Designing an antibody against a fungal DRBM domain

The target is a DRBM domain-containing protein from Polyporales, an order of fungi; the sequence may cover just one domain.

Target sequence: MSLNDGTVALNNLLQQKNQLTLLSWEESRSGPHHAPLWTSICKINGQEIARGTGAAKYLARDMAAKAAHEYLTQAAAGQ

The binder is an antibody Fv with a heavy chain (HC) and a light chain (LC).

Starting design: VH: QVQLVESGGGLVKPGGSLRLSCVSSGFNIDVSLMSWVRQAPGGGLEWVANILFLLQVRYYVDSVKGRFTSSRDNTKNSLFLQLNSLRAEDTGIYYCTRTFPNEENWGQGTLVTVSS VL: DVVLTQSPLSLPVILGQPASISCRSSQSLLHSNGNTYLNWFQQRPGQSPRRLIYKVSNRDSGVPERFSGSGSGTDFTLEISRVEAEDVGIYYCMQSVQKPKTFGQGTKVEIK

A model of the two together, with the target as the first chain:
């Protein structure tokens, strides 16, 4: 099982503020069954804030979670 | 379609107060990185406030700390900036902005003039 | 505060020719997460500022390909490959790595 650093970071950030229940995911798969392309959309309170792609669902989700974490931490004036 | 419309600017004397409004649509202000940016008559731009209501972040540049305060009304998807103890150096066009990873939206601005 | 120094401050250009604007930062804009948070804005006459470039070299949605950004650390460049009449205005660099976010002083681009 690979480590999902982006997903952990995002969950921790939202949990710190008791906002984790607002997090949701919209995921889809495309391409041939032996070489799929996954897309994961990270939503907070129903609004997309980031997305990611990858060969497996957890990779797409981790990419989206890293982007979401970066976006939310930018609120701290450049972070 | 994302829209931001500022209002509430005007002419005031030093020491006066104004309340700026930013009425927004097409996105949720609570989960968005919102800012107030002002532009001095000479063209210089200054980020005055950075706000993310979701995470309870409200940052103000030192020159306005204690004088400016942000708030919101989620039922109207509106952001507010209360300007107190205004000084001549606060004169400028005040913009409301929303920052997203590959998109940034700005309103048309509202003019604040502080003059005796 | 991080100080951004733009050069030149006034840039007369010829339509169809390239143009280049420099931005130098008083300290590195590299964040510990590996990203460099240097942005470029355009303000056309009578309009609000518009972000063109984020994280050094990424164009915002709808920004023409003639705009490109480059640089690292403390030295950054905005290039317009072929200037068009609509490119007249003031261009600003902006850093978002340190509080407060800060702008350069601006570069006025005008047709010669």
């Amino acid at each position: 099982m690979s480590l999902n650093d982006g997903t952990v970071a995002l969950n921790n950030l939202l949990q710190q503020k008791n906002q984790l229940t607002l997090l949701s995911w919209e995921e889809s798969r495309s391409g041939p069954h032996h070489a799929p392309l996954w897309t994961s959309i990270c939503k907070i309170n129903g609004q997309e804030i980031a997305r990611g792609t990858g060969a497996a669902k957890y990779l797409a989700r981790d990419m989206a979670a890293k982007a979401a974490h970066e976006y939310l931490t930018q609120a701290a004036a450049g972070q | 379609q994302v829209q931001l419309v500022e209002s509430g600017g005007g002419l005031v004397k030093p020491g006066g107060s104004l309340r700026l409004s930013c009425v927004s649509s097409g996105f949720n202000i609570d989960v968005s990185l919102m800012s107030w940016v002002r532009q001095a008559p000479g063209g210089g731009l200054e980020w005055v406030a950075n706000i993310l209501f979701l995470l309870q972040v409200r940052y103000y540049v030192d020159s306005v700390k204690g004088r400016f305060t942000s708030s919101r009304d989620n039922t109207k998807n509106s952001l507010f900036l209360q300007l107190n103890s205004l000084r001549a150096e606060d004169t400028g066009i005040y913009y409301c902005t929303r920052t997203f990873p590959n998109e940034e939206n700005w309103g048309q601005g509202t003019l604040v003039t502080v003059s005796s | 505060d991080v100080v951004l120094t733009q050069s030149p401050l006034s840039l007369p250009v010829i339509l169809g020719q390239p143009a280049s604007i420099s931005c130098r930062s008083s300290q590195s804009l590299l964040h510990s997460n590996g990203n460099t948070y240097l942005n470029w804005f355009q303000q056309r006459p009578g309009q609000s500022p518009r972000r063109l470039i984020y994280k050094v070299s990424n164009r915002d949605s709808g920004v023409p390909e003639r705009f490109s950004g480059s640089g690292s650390g403390t030295d950054f460049t905005l290039e317009i490959s072929r200037v068009e009449a609509e490119d007249v205005g003031i261009y600003y660099c902006m850093q978002s790595v340190q509080k407060p976010k800060t702008f350069g002083q601006g570069t006025k681009v005008e047709i010669k």

The starting site spans a helical patch around Leu13 and Lys17, strand residues Ile44, Gln47 and Ile49, and the last helix, from Glu70 to Ala77. Binder residues carry HC or LC; all others are the target's. Numbering runs sequentially along each chain, not by an antibody scheme. All structures and effects here are computed, and none has been confirmed by experiment. Each step is compared with the working design, the best so far.

Step 1. What follows from phenylalanine in place of HC Leu52 and tyrosine in place of HC Leu54?

Result: The pair is predicted to be tolerated, with no clear gain, and is not kept. HC Phe52 adds Tyr71 to the leucine's contacts with Leu72 and Ala75. HC Tyr54 stays by Gln19 and Ile44 but trades Leu72 for Leu22. There seems to be room here for rings.

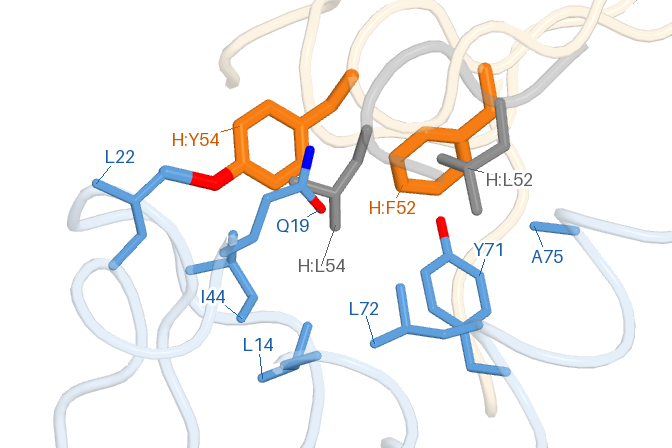
HC Leu52Phe and Leu54Tyr near Gln19, Ile44, Tyr71 and Leu72, with old side chains gray, new ones orange and target residues blue. In every panel, a dashed line is a polar contact in that particular model; the text follows the consensus of the predictions, so the two can differ.

Step 2. How does arginine fare in place of LC Ser96?

Result: It is predicted to be advantageous and enters the working design. Serine only grazes the target's tail. Arginine lies against Gln79 and hydrogen-bonds to its backbone, while its own backbone bonds to Gln74. Anchoring the tail may explain the gain, though HC contacts shift too.

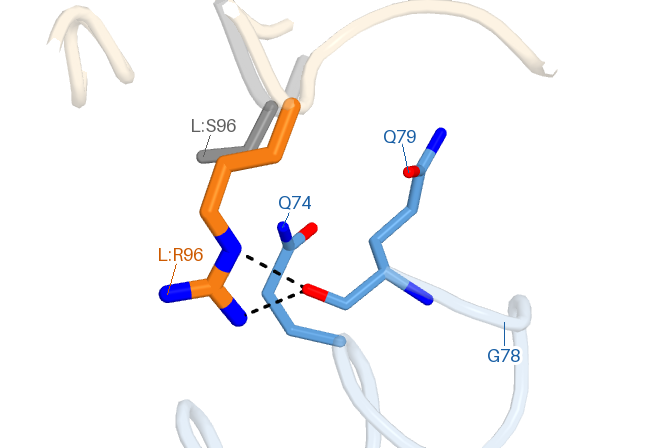
LC Ser96Arg with Gln74, Gly78 and Gln79.

Step 3. What about leucine in place of LC Arg96?

Result: This change is predicted to be damaging, so arginine stays. Leucine rests on Gln74, but the bonds to Gln74 and Gln79 disappear. The position probably prefers a side chain that can donate a hydrogen bond.

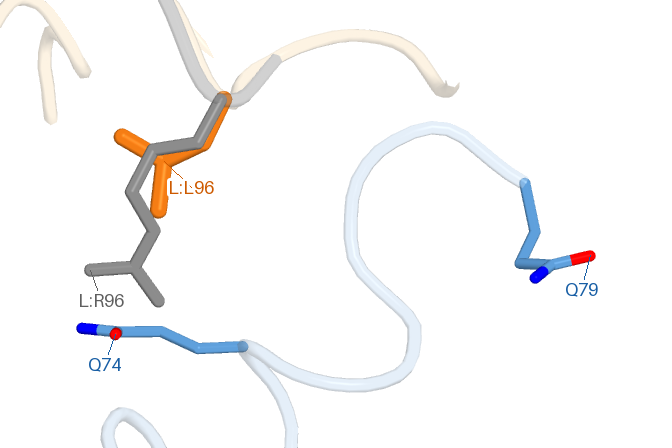
LC Arg96Leu with Gln74 and Gln79.

Step 4. What happens with tryptophan in place of HC Val31 and phenylalanine in place of HC Leu55?

Result: Together they are predicted to be severely damaging and are dropped. No reliable bound arrangement emerges. HC Val31 had nestled among Ile44, Gln47 and Ile49, and HC Leu55 against Leu13 and Lys17. Either ring might be too bulky.

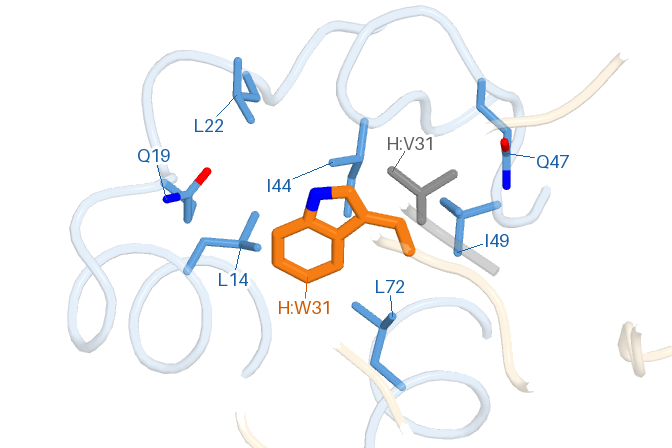
HC Val31Trp with Ile44, Gln47 and Ile49.

Step 5. What does histidine do in place of LC Lys101?

Result: The change is predicted to be tolerated, bringing no benefit, and lysine stays. Lysine touches Gln79, whereas histidine finds no lasting partner, so that contact appears dispensable at this stage.

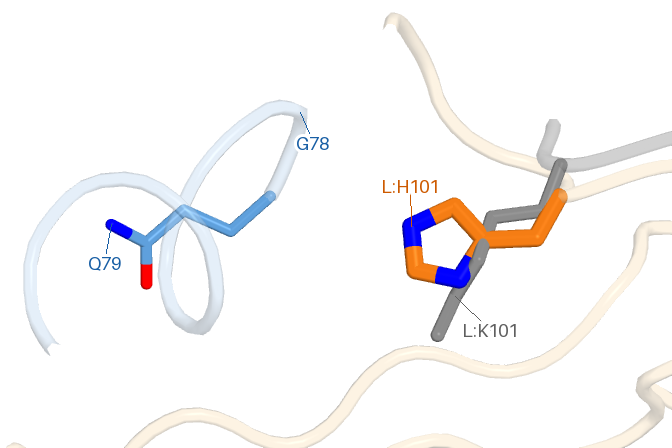
LC Lys101His with Gly78 and Gln79.

Step 6. How do valine in place of HC Phe100 and phenylalanine in place of LC Tyr37 fare?

Result: The combination is predicted to be damaging and is set aside. HC Phe100 spans Gln47, Glu48, Ile49 and Tyr71; the shorter valine hardly reaches Tyr71. Without its hydroxyl, LC residue 37 cannot bond to Glu70, and the salt bridge from LC Lys55 to Glu70 also goes. Any of these losses could contribute.

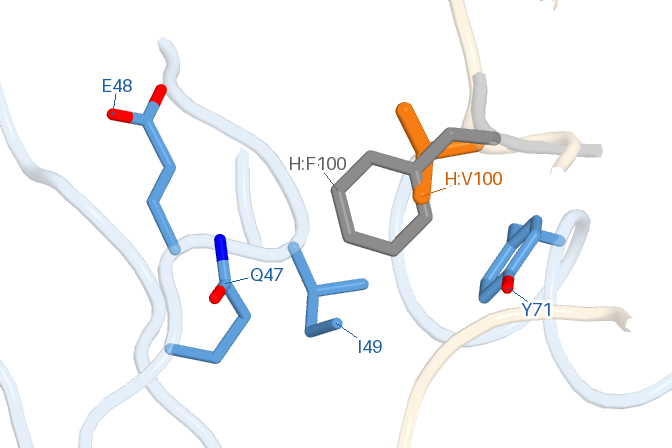
HC Phe100Val with Gln47, Glu48, Ile49 and Tyr71.

Step 7. What comes of leucine in place of HC Val57 and isoleucine in place of HC Thr99?

Result: These changes are predicted to be damaging and are not kept. HC residue 57 still touches Ala76, and the backbone of HC residue 99 still bonds to Tyr71. The contacts do not explain the decline.

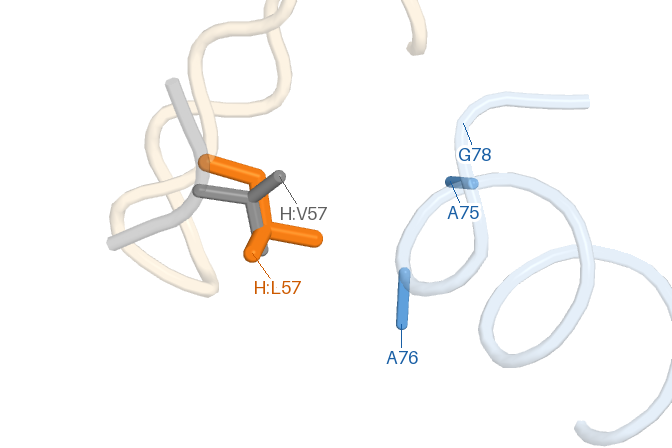
HC Val57Leu with Ala75, Ala76 and Gly78.

Step 8. What about leucine in place of both HC Asn28 and HC Pro101?

Result: The pair is predicted to be advantageous, and both are carried forward. HC Leu28 keeps the backbone bond to Gln47 and also reaches Asn45. HC Leu101 meets Tyr71 as proline did. Added nonpolar contact may outweigh the loss of backbone bonds from HC Leu33 and HC Thr99 to Tyr71, but neither leucine can be credited alone.

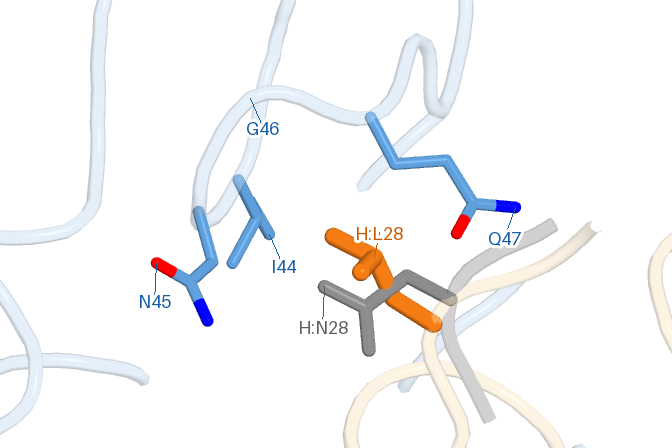
HC Asn28Leu with Ile44, Asn45, Gly46 and Gln47.

Step 9. What follows from serine in place of HC Phe27 and arginine in place of HC Phe100?

Result: This pairing is predicted to be damaging, and the working design stands. HC residue 27 is marginal to the interface either way. HC Arg100 gives up the ring's fit against Ile49 and Tyr71 and only brushes Glu48 and Tyr71. A charged group likely suits that nonpolar patch poorly, though HC Phe27 may also support its own loop.

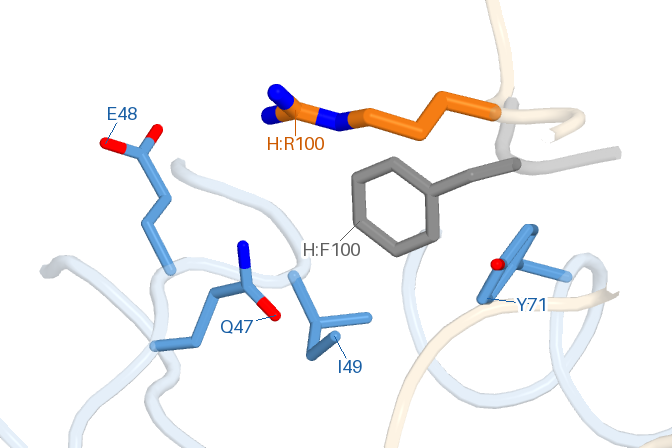
HC Phe100Arg with Gln47, Glu48, Ile49 and Tyr71.

Step 10. What happens with alanine in place of HC Leu55 and phenylalanine in place of LC Lys101?

Result: The outcome is predicted to be heavily damaging, and both are discarded. The complex cannot be modelled with confidence. Alanine is probably too short to cover Leu13 and Lys17 as leucine does, and phenylalanine cannot make the lysine's current bond to the Gly78 backbone.

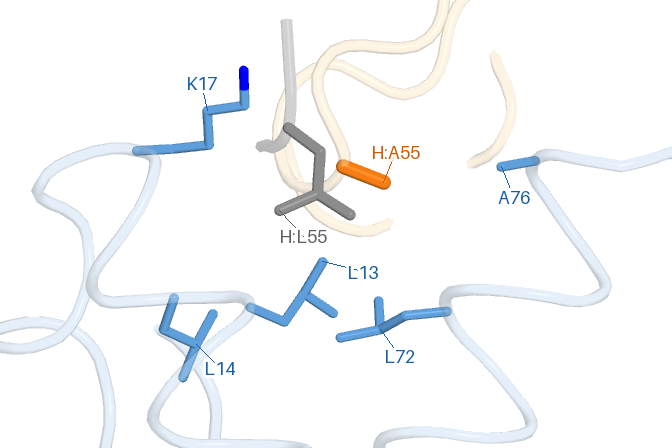
HC Leu55Ala with Leu13, Leu14, Lys17 and Leu72.

Step 11. How do arginine in place of HC Leu55 and glutamine in place of LC Tyr37 fare?

Result: They are predicted to be severely damaging and are dropped. Again no dependable complex appears. LC Tyr37 only skims Gln74 here, while arginine would bring positive charge toward Leu13 and Lys17. Larger, smaller and charged replacements of HC Leu55 have all accompanied this outcome, suggesting that leucine matters, although none was tested alone.

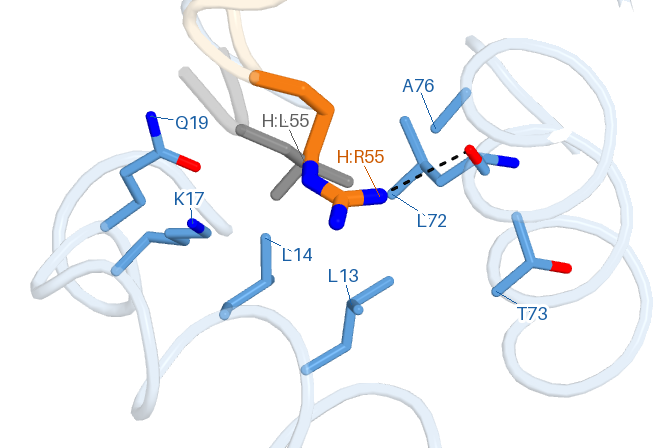
HC Leu55Arg with Leu13, Lys17, Gln19 and Leu72.

Step 12. What comes of aspartate in place of HC Ser32 and serine in place of LC Arg96?

Result: The two are predicted to be advantageous and join the working design. HC Ser32 had little contact; aspartate hydrogen-bonds to Gln47, whose amide suits a carboxylate, and nearby HC Asp30 now bonds to Asn45. LC Ser96 retains arginine's contact and bond with Gln79, so a small donor seems sufficient in this setting. The gain plausibly comes from the strand side, but the changes are not separated.

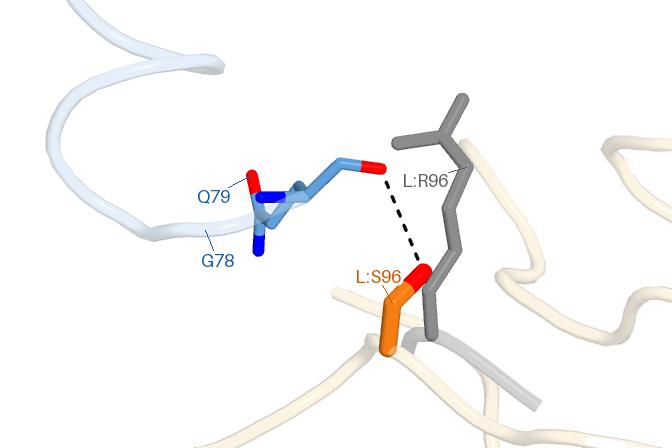
LC Arg96Ser with Gly78 and Gln79.

Step 13. What about lysine in place of HC Leu52 and isoleucine in place of HC Thr99?

Result: This combination is predicted to be strongly damaging and is not kept. HC Lys52 leaves Ala75 and Ala76 for Gln74, HC Ile99 lacks the backbone bond to Tyr71, and bonds to Asn45 and Gln47 are lost elsewhere. The alanines probably favor a nonpolar partner, though HC Ile99 also featured in the decline at step 7.

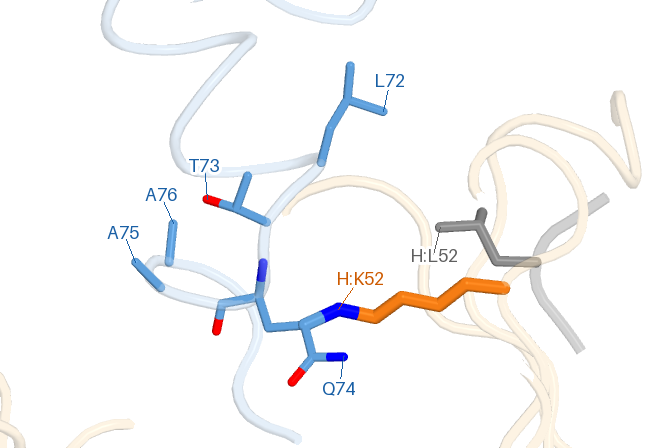
HC Leu52Lys with Leu72, Gln74, Ala75 and Ala76.

Step 14. What does tyrosine do in place of HC Phe100?

Result: This change alone is predicted to be severely damaging, so phenylalanine stays. The ring still meets Ile49 and Tyr71 and even gains a bond to the Glu48 backbone, while HC Asp30 and HC Leu33 loosen against Asn45 and Ala75. The hydroxyl may nudge the interface out of position, but the contacts hardly account for so large an effect.

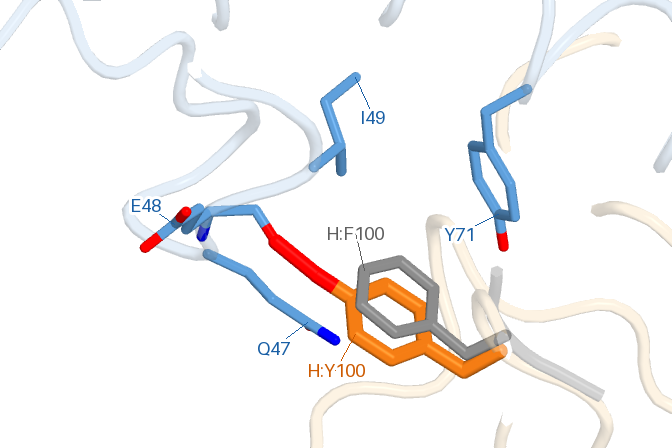
HC Phe100Tyr with Gln47, Glu48, Ile49 and Tyr71.

Step 15. How does arginine fare in place of LC Lys55?

Result: It is predicted to be tolerated, with essentially no effect, and is not adopted. Lysine by now only grazes Gln74, and arginine makes no stable contact, as expected of a peripheral position.

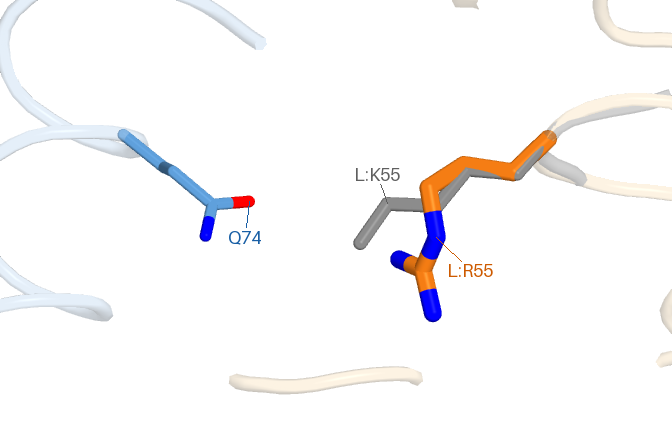
LC Lys55Arg with Gln74.

Step 16. What follows from glutamate in place of LC Lys99 and arginine in place of LC Lys101?

Result: The pair is predicted to be highly damaging, and both lysines stay. They hydrogen-bond to the backbone at Ala76 and Gly78 respectively, and neither replacement does. The exposed carbonyls at a helix end generally welcome positive charge, so glutamate may be repelled; arginine keeps its charge but makes only glancing contact.

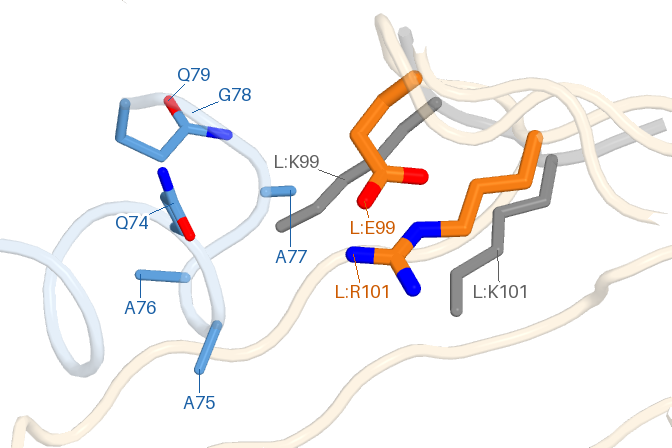
LC Lys99Glu and Lys101Arg with Ala76, Ala77, Gly78 and Gln79.

Step 17. What happens with lysine in place of HC Val57 and glutamine in place of LC Tyr37?

Result: These changes are predicted to be damaging and are set aside. HC Lys57 touches Ala76 as valine did. LC Tyr37 now hydrogen-bonds to Gln74 and Gln79, and glutamine, probably too short, scarcely reaches them. That is the more visible loss, though the lysine may contribute.

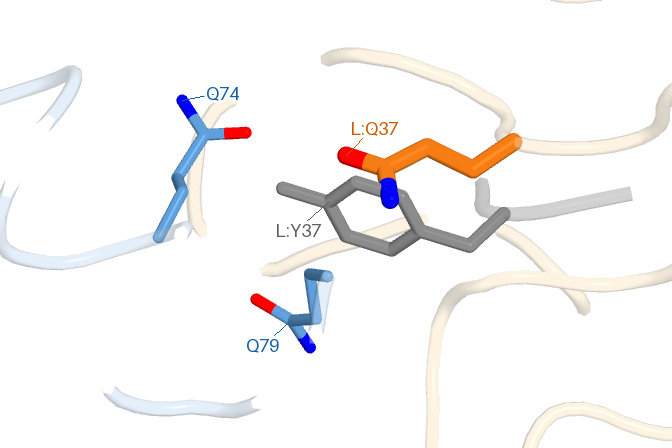
LC Tyr37Gln with Gln74 and Gln79.

The best design overall is the one from step 12. It differs from the start by HC Leu28, HC Asp32 and HC Leu101, with LC residue 96 back to serine. It is predicted to be far better than the start, with a confidently modelled interface.

Final design: VH: QVQLVESGGGLVKPGGSLRLSCVSSGFLIDVDLMSWVRQAPGGGLEWVANILFLLQVRYYVDSVKGRFTSSRDNTKNSLFLQLNSLRAEDTGIYYCTRTFLNEENWGQGTLVTVSS VL: DVVLTQSPLSLPVILGQPASISCRSSQSLLHSNGNTYLNWFQQRPGQSPRRLIYKVSNRDSGVPERFSGSGSGTDFTLEISRVEAEDVGIYYCMQSVQKPKTFGQGTKVEIK

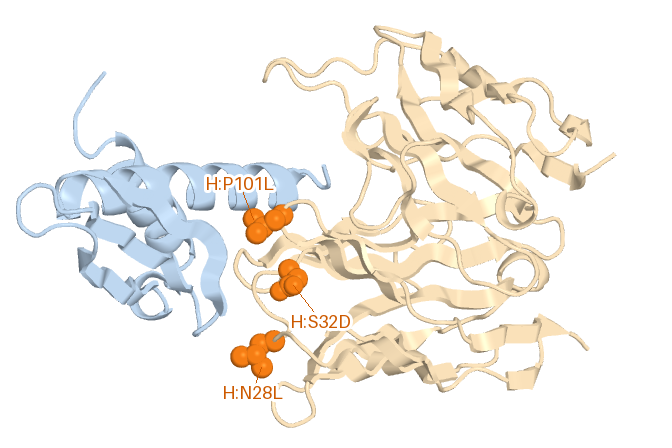
The final complex, with the target pale blue, the binder pale orange and side chains that differ from the start as orange spheres.

For this target, the predictions favor a nonpolar HC core: HC Val31 against Ile44 and Ile49, HC Phe100 against Ile49 and Tyr71, HC Leu101 on Tyr71, HC Leu55 on Leu13 and Leu72, and hydrophobic HC residues 52 and 54 over the neighboring helical surface. Around it they favor hydrogen-bonding groups. HC Asp30 and HC Asp32 meet Asn45 and Gln47, beside HC Leu28, while LC Tyr37, a donor at LC residue 96, LC Lys99 and LC Lys101 hold the target's last helix and tail.

The clearest thing to avoid is tyrosine in place of HC Phe100. On the weaker evidence of paired changes, the predictions also disfavor other replacements there or at HC Leu55, great bulk at HC residue 31, charge at HC residue 52, isoleucine at HC residue 99, loss of LC Tyr37 and negative charge at LC residue 99.